# Mutating a nanobody against a EutP/PduV family GTP-binding protein

The site posed a mixed chemical problem: a binder had to cover hydrophobic side chains on a strand and its neighboring helix while accommodating exposed backbone groups and a rim carrying both kinds of charge. The target was a EutP/PduV family GTP-binding protein from Enterococcaceae, and the binder was a 113-residue nanobody.

Target sequence: MKKRILIVGPNQKHNILIAEAIEHTNRPIRKVANISYTDETIIVPSAYLESPWMHKHIISLQQNASKVLFLVPIPSSKKTYPPNFAHVLRVPVIGVAIYETKENRIAQQQMAKKILEEIGCTTQQVFLDLDNEEIRVFAEKIR

Starting nanobody: QVQLVESGGGLVQPGRSLRLSCAASGYTFILDLMAWYRQAPGKQRELVASINLAGRADYADSVKGRFTISRDNGKNTVYLQMNSLKPEDTAVYYCNVQTYDYWGQGTQVTVSS

The predicted pose of the binder on its target:
Amino acid sequence: MKKRILIVGPNQKHNILIAEAIEHTNRPIRKVANISYTDETIIVPSAYLESPWMHKHIISLQQNASKVLFLVPIPSSKKTYPPNFAHVLRVPVIGVAIYETKENRIAQQQMAKKILEEIGCTTQQVFLDLDNEEIRVFAEKIR
Amino acid sequence: QVQLVESGGGLVQPGRSLRLSCAASGYTFILDLMAWYRQAPGKQRELVASINLAGRADYADSVKGRFTISRDNGKNTVYLQMNSLKPEDTAVYYCNVQTYDYWGQGTQVTVSS
Repeated sequence: MKKRILIVGPNQKHNILIAEAIEHTNRPIRKVANISYTDETIIVPSAYLESPWMHKHIISLQQNASKVLFLVPIPSSKKTYPPNFAHVLRVPVIGVAIYETKENRIAQQQMAKKILEEIGCTTQQVFLDLDNEEIRVFAEKIR
Repeated sequence: QVQLVESGGGLVQPGRSLRLSCAASGYTFILDLMAWYRQAPGKQRELVASINLAGRADYADSVKGRFTISRDNGKNTVYLQMNSLKPEDTAVYYCNVQTYDYWGQGTQVTVSS
């Protein structure tokens, strides 16, 4: 059986948007406090990033995943991931920067690259607008 | 082993055009953000243009309206069309995959009367 894609990020709306695009379904995914399993994804509640205790749960979930997405909103207003967190995972990790605004794009792109490097996402980086078309294109290429 | 090879640089008069190409081998860039940087003598390397997996391009203010980045995933190649060139565009131009440590060797562009 094909393993799921594990989705991690500090913004639960982003996590759900990415998961819905991967699922190819018009059924909305409900926001819940616990880990959610869909046919193609595992969605980690954004609160898990706020506590070091909960980071262990993210690490253990990778056993059920073929790859992991670390979603990063840009601009970022708070610390979200431990340094080099991607390196503690044994499956491929894709760093996904999601731009929430169109202002100062070149500066935001440089900031996004720096943040992705700090969290250990150095081997594959993706840069998206918070835009349904770009998210759909990404979801098609990752499935 | 990933290699990025830039070409298309040269000496041109102000107001003319050049088209830079960057051919990649050893890796297929489907998801990656591709970029062009430039570095003039005595200056820091600066981002000129980037293009994401969906084809959305972003430009530095100094080149907006004059330069166009594009990509051909089938040829694993990124292009920079540079129109209305100015002396301040003189630099070595580098192709980059925004993923860590993938850089070309650069191609010189000189805009002079």

All structures and outcomes here were model predictions, and experiments might disagree. Numbering is sequential along each chain and follows no antibody scheme.

In the starting model, binder L31 and L53 lay around target V126, and binder L33 rested on target Q109 and F127. Binder R56 formed salt bridges with target D129 and E134, as did binder D58 with target R105. Each mutant was made from the best nanobody so far, the parent, and compared with it.

## 1. L33Y and Y59W

The L33Y, Y59W mutant scored far below the parent. Binder L33 had packed against target Q109 and F127, whereas binder Y59 had only grazed target I106. Both side chains grew, but the mutant could not be placed reliably, and neither mutation could be blamed separately.

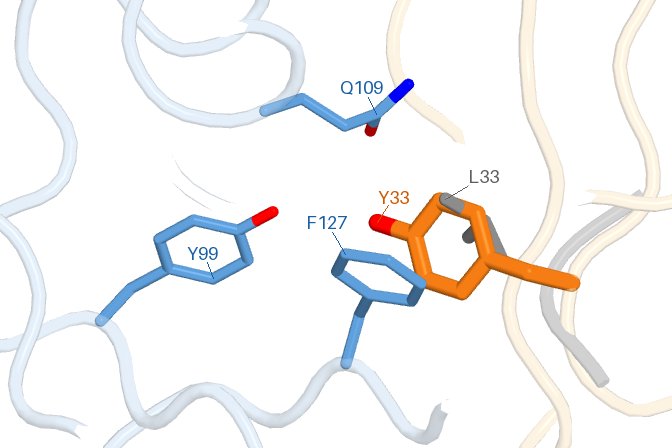
L33Y overlaid on the parent's pose near target Q109 and F127, with the old side chain gray, the new one orange and target residues blue. Only one of the repeated predictions is pictured each time, with dashes for its possible hydrogen bonds; the text follows the consensus of the predictions, so the two can differ.

## 2. S50N and R56S

With S50N and R56S, predicted binding was weaker. Binder S50 had hydrogen-bonded to target Q109, and binder R56 had paired with target D129 and E134. No dependable complex emerged, so the longer amide at 50 and the lost charge at 56 both remained possible causes.

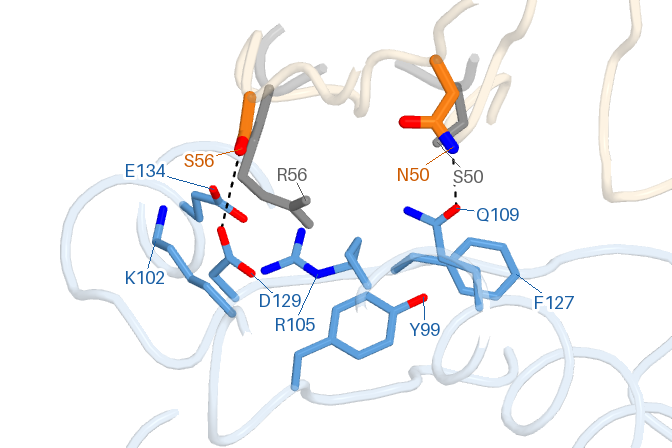
S50N and R56S with target Q109, D129 and E134.

## 3. D32W and L33R

D32W with L33R came out far behind in the prediction. Binder D32 had been only marginally in contact with target Q124 and Q125. The binding mode became uncertain; the bulky indole may have disturbed CDR1, or arginine may have been a poor substitute for leucine against target F127.

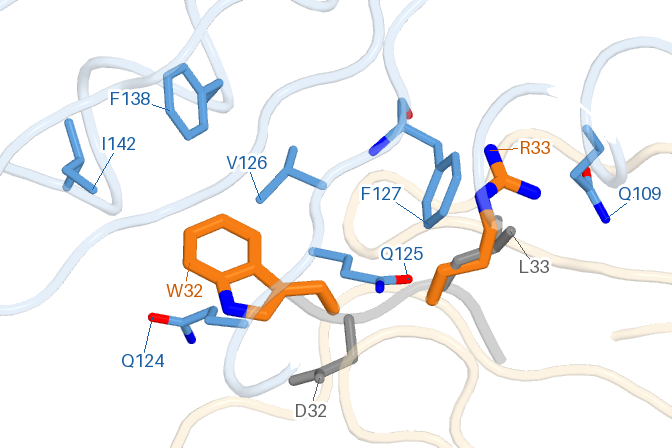
D32W and L33R overlaid on the parent's pose near target Q109, Q124, Q125 and F127.

## 4. L33F

L33F alone was predicted to be very harmful. Leucine's packing against target Q109 and F127 gave way to a complex with no trustworthy geometry. Since phenylalanine is also nonpolar, hydrophobicity at this position was apparently not enough in this parent.

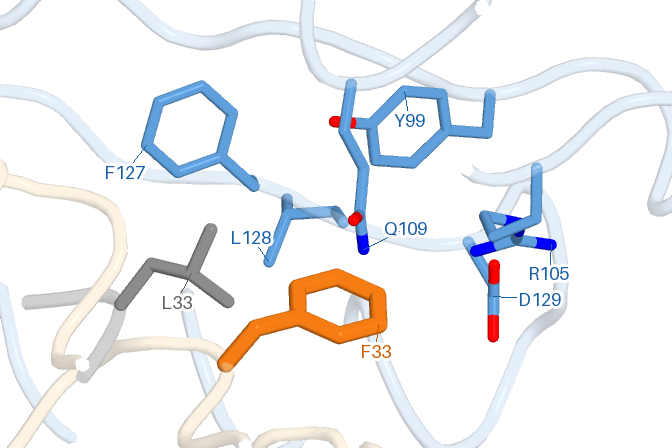
L33F with target R105, Q109 and F127.

## 5. L53F and Y100R

The L53F, Y100R mutant came out ahead in the prediction and became the parent. Binder F53 kept leucine's contacts with target V126, L128 and F138 and also reached V137, plausibly covering this hydrophobic patch more fully. Where binder Y100 had merely brushed target T122, the arginine hydrogen-bonded to the backbone of target T123.

Elsewhere, binder L31 gained target F138 and binder L47 gained target Q110, while binder A54 and T99 lost target V137 and T123, respectively. Either mutation, or both, could have supplied the improvement.

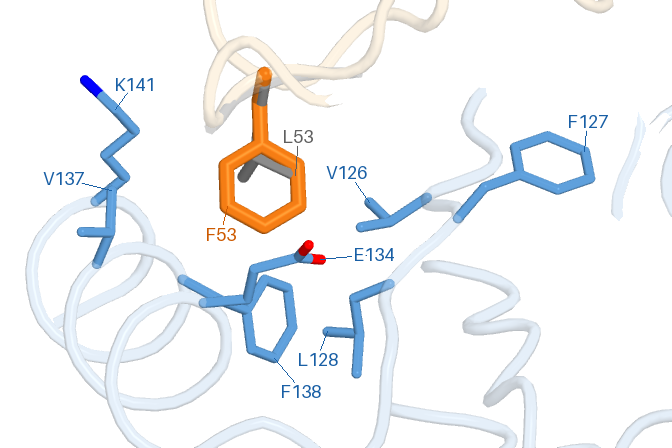
L53F with target V126, L128, V137 and F138.

## 6. N52E, R56Y and R100H

Predicted binding was much weaker after N52E, R56Y and R100H. Binder N52 had hydrogen-bonded to target E134 and the F127 backbone, bonds that a charged glutamate cannot donate. Adding an acid while removing binder R56 may also have caused repulsion from target D129 and E134. Without a reliable model, the fate of the bond to target T123 was unknown.

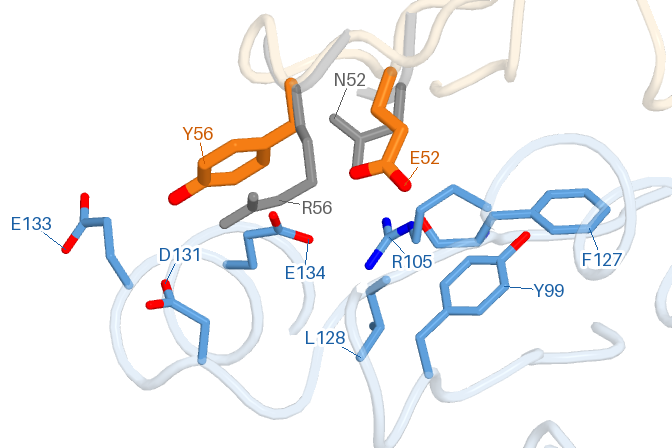
N52E and R56Y overlaid on the parent's pose near target R105, F127 and E134.

## 7. F53K and Y59F

F53K and Y59F together scored far below the parent, and no convincing placement was found. Binder position 59, which had scarcely reached target I106, lost only a hydroxyl. The likelier cause was therefore the lysine, which brought a charge to where a ring had covered target V126, L128, V137 and F138.

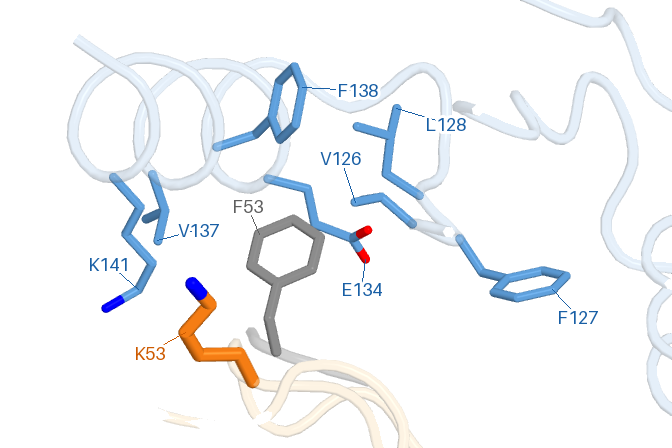
F53K overlaid on the parent's pose near target V126, L128, V137 and F138.

## 8. L31F and Q98R

Combining L31F with Q98R was predicted to be strongly harmful. Binder L31 had sat against target V126, F138 and K141, and the backbone of binder Q98 had hydrogen-bonded to target K113. Crowding by the ring and repulsion between arginine and that lysine were both plausible, but the structure was too uncertain to distinguish them.

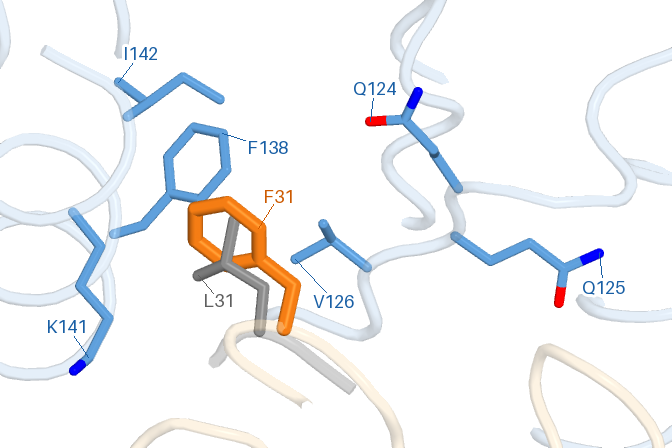
L31F with target V126, F138 and K141.

## 9. L31G and L33I

The prediction put L31G with L33I far behind the parent. Glycine removed the side chain that had covered target V126, F138 and K141, while isoleucine moved the branch point of the residue facing target F127. Either could have loosened the packing, although no settled binding mode was available to show it.

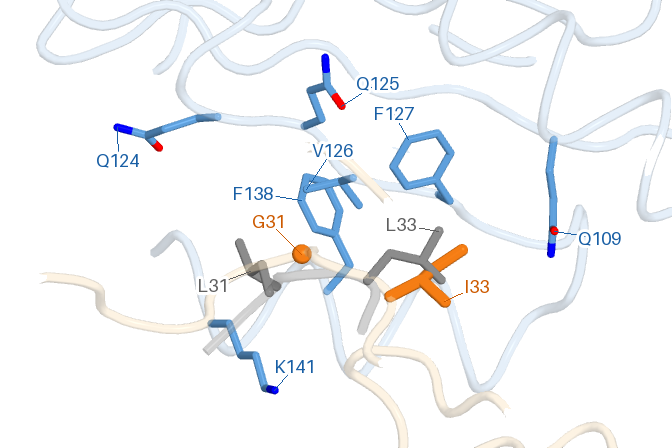
L31G and L33I with target Q109, V126, F127 and F138.

## 10. S50D, F53Y and R56G

The triple mutant S50D, F53Y, R56G scored far below the parent. It put a charge on the partner of target Q109, added a hydroxyl to the ring facing target F138, and removed the arginine that had paired with target D129 and E134. Its contacts could not be assigned with confidence, so these possible costs stayed entangled.

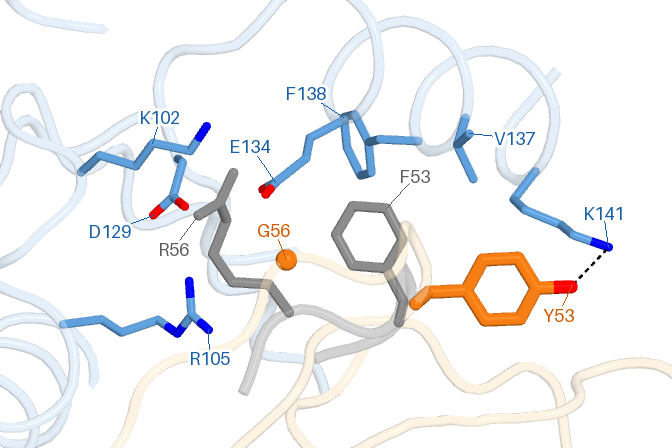
F53Y and R56G with target D129, E134, V137 and F138.

## 11. R56S and Y59L

R56S with Y59L was predicted to be harmless, scoring about level with the parent, which was retained. Binder S56 replaced the salt bridges with a hydrogen bond to target E134. Binder L59, like the tyrosine, only skimmed target I106, and binder R100 lost its bond to target T123.

The salt bridges thus seemed dispensable here, perhaps because arginine also paid a price for lying near target R105. This cast suspicion on S50N in mutant 2, though that had a different parent.

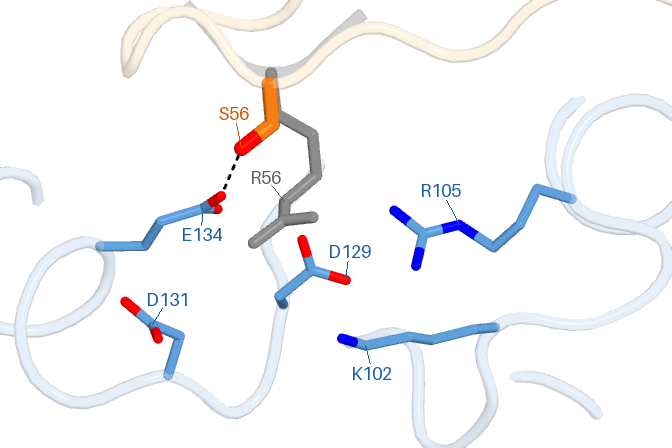
R56S with target R105, D129 and E134.

## 12. Q98F

Q98F made predicted binding stronger and was carried forward. The hydrogen bond to target K113 survived, since it came from the binder's backbone. The new ring added packing against target Q109, Q110, K113 and F127, and binder D58 gained a hydrogen bond to target Q109. The benefit probably came from covering both an aromatic ring and the methylene groups of long polar side chains.

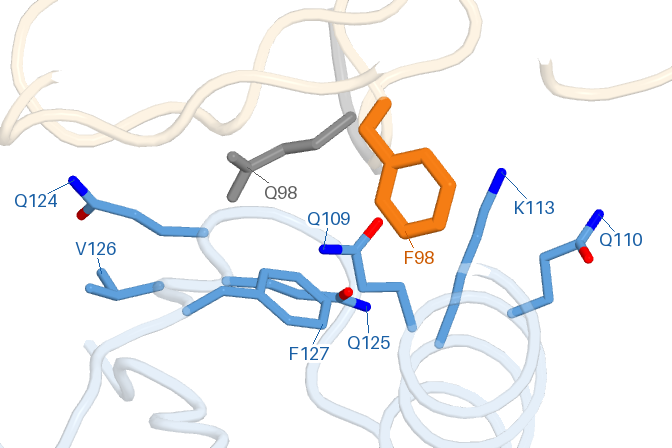
Q98F with target Q109, Q110, K113 and F127.

## 13. L33F

On the updated parent, L33F came out far behind in the prediction. This time the complex was interpretable, and the ring touched target Q109 and F127 just as leucine had. Binder L47 lost target Q110, but binder F53, A54 and T99 gained target K141, V137 and F127, respectively. These contacts did not explain so large a drop.

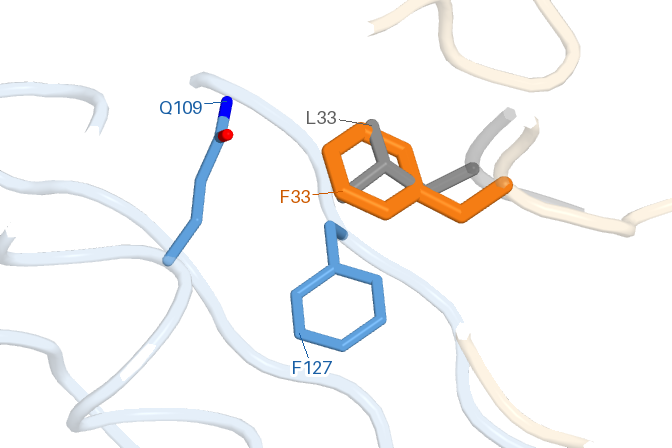
L33F with target Q109 and F127.

## 14. L33F, M34I and T99S

The L33F, M34I, T99S mutant scored above the parent and replaced it. Binder F33 again met target Q109 and F127, and binder residue 34 made no lasting target contact before or after. At binder position 99, packing against target Q125 became a hydrogen bond to its backbone.

Other CDR3 contacts shifted too. Binder R100 formed a backbone-to-backbone hydrogen bond with target T122 and packed against T123, and binder D101 gained a salt bridge to target K113. Binder F98 gave up its packing with target Q109 and Q110 and its bond to K113.

Because L33F alone had scored far below this same parent, M34I, T99S or both must have changed the result, possibly by letting the loops settle differently around the ring.

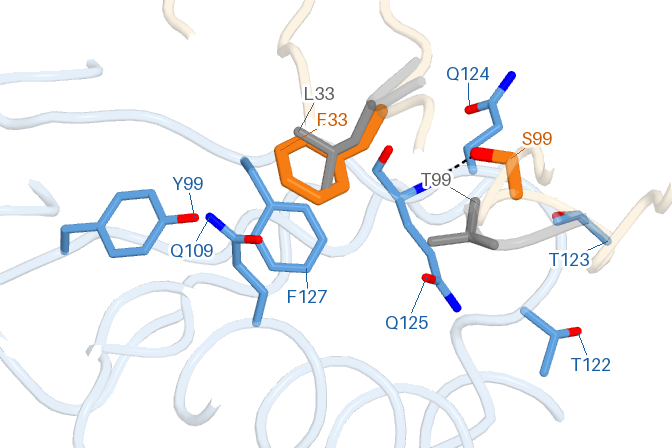
L33F and T99S with target Q109, T123, Q125 and F127.

## 15. L31W, F33N and S99T

Predicted binding was far weaker with L31W, F33N and S99T. Binder W31 kept leucine's partners and added target I142, while binder N33 hydrogen-bonded to target Q109 and still touched F127. However, binder T99 traded the bond to the target Q125 backbone for packing against T123 and Q125. Binder R100 and D58 also lost their bonds to target T122 and Q109, respectively. Those losses may have outweighed the new contacts, but no single mutation was isolated.

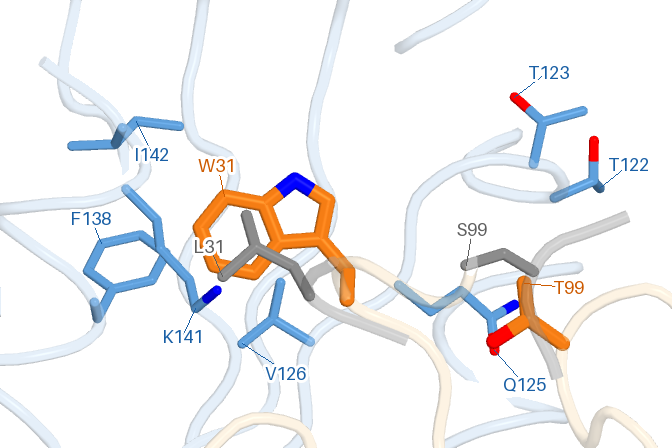
L31W and S99T with target T123, Q125, V126, F138 and I142.

## 16. F53Y and R56Y

F53Y paired with R56Y was predicted to be highly harmful and left no credible docked structure. Binder F53 had covered the patch around target L128 and F138, and binder R56 had bridged to target D129 and E134. Burying a hydroxyl at 53 may have been costly, which would also fit mutant 10. Yet tyrosine at 56 had appeared in mutant 6 and could not be cleared.

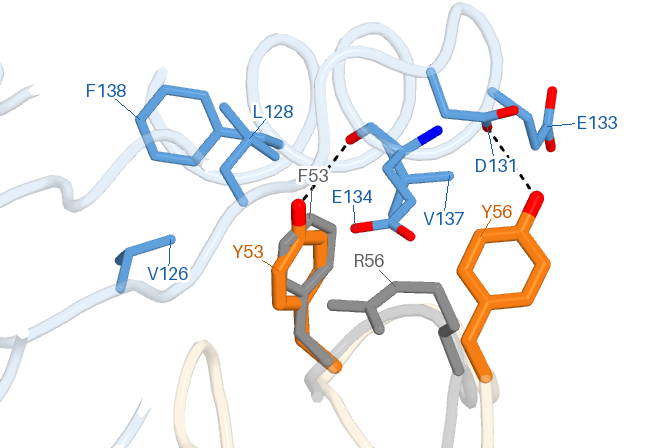
F53Y and R56Y with target V126, L128, E134 and F138.

## 17. N96Q and D101P

The N96Q, D101P mutant scored below the parent. Binder residue 96 stayed at the fringe of target K113, while proline removed the salt bridge to that lysine. Binder S99 and R100 lost their hydrogen bonds to the target backbone, although binder F98 and S99 gained some packing. Proline may have cost both a charge pair and the loop's shape, but it was not tested alone.

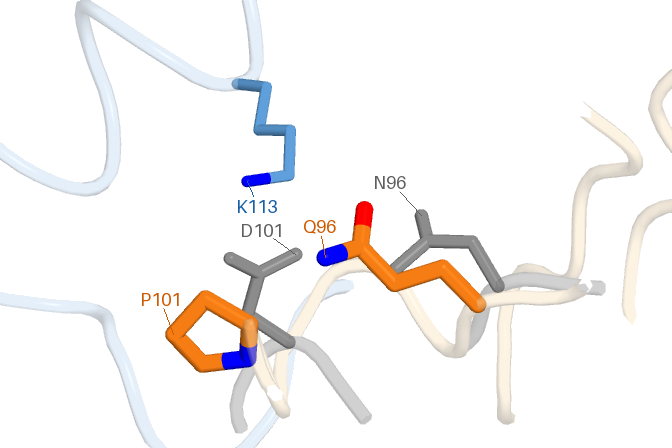
N96Q and D101P with target K113.

## The resulting design

Mutant 14 was the best overall. It carried L33F, M34I, L53F, Q98F, T99S and Y100R, scored far above the starting nanobody, and had a confidently predicted interface.

Final sequence: QVQLVESGGGLVQPGRSLRLSCAASGYTFILDFIAWYRQAPGKQRELVASINFAGRADYADSVKGRFTISRDNGKNTVYLQMNSLKPEDTAVYYCNVFSRDYWGQGTQVTVSS

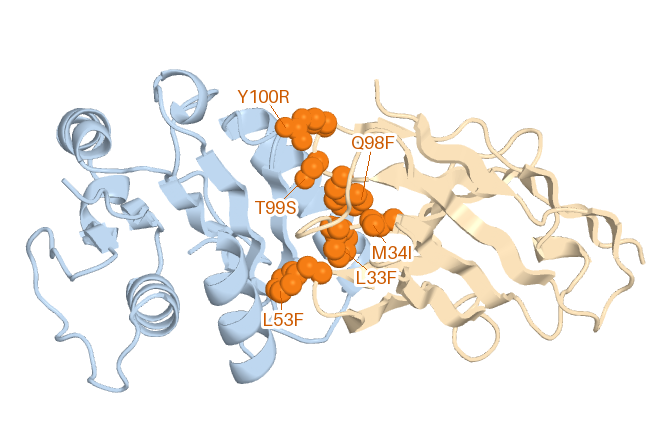
The whole final complex, with the target pale blue, the binder pale orange and side chains that differ from the start as orange spheres.

## What the predictions favored

The predictions favored nonpolar cover for the target's hydrophobic surface. Binder L31 and F53 shared the patch around target V126 and F138, while binder F98 and residue 33 covered target F127. Position 33 depended on context: leucine served in the earlier parents, and phenylalanine was accepted only alongside I34 and S99.

Around that core, the favored design used small polar side chains for hydrogen bonds: binder S50 to target Q109, binder N52 to target E134 and the F127 backbone, and binder S99 to the target Q125 backbone. Binder R100 paired its backbone with that of target T122, and the binder acids D58 and D101 met target R105 and K113. The salt bridges of binder R56 looked less essential, since serine was tolerated in one combination.

The predictions argued against changing binder L33 to phenylalanine on its own. They also disfavored mutants with glycine or an aromatic at 31; tyrosine, arginine, isoleucine or asparagine at 33; lysine or tyrosine at 53; replacements for S50 or N52; or proline at 101. Those warnings were less certain, because each came from mutants carrying more than one mutation.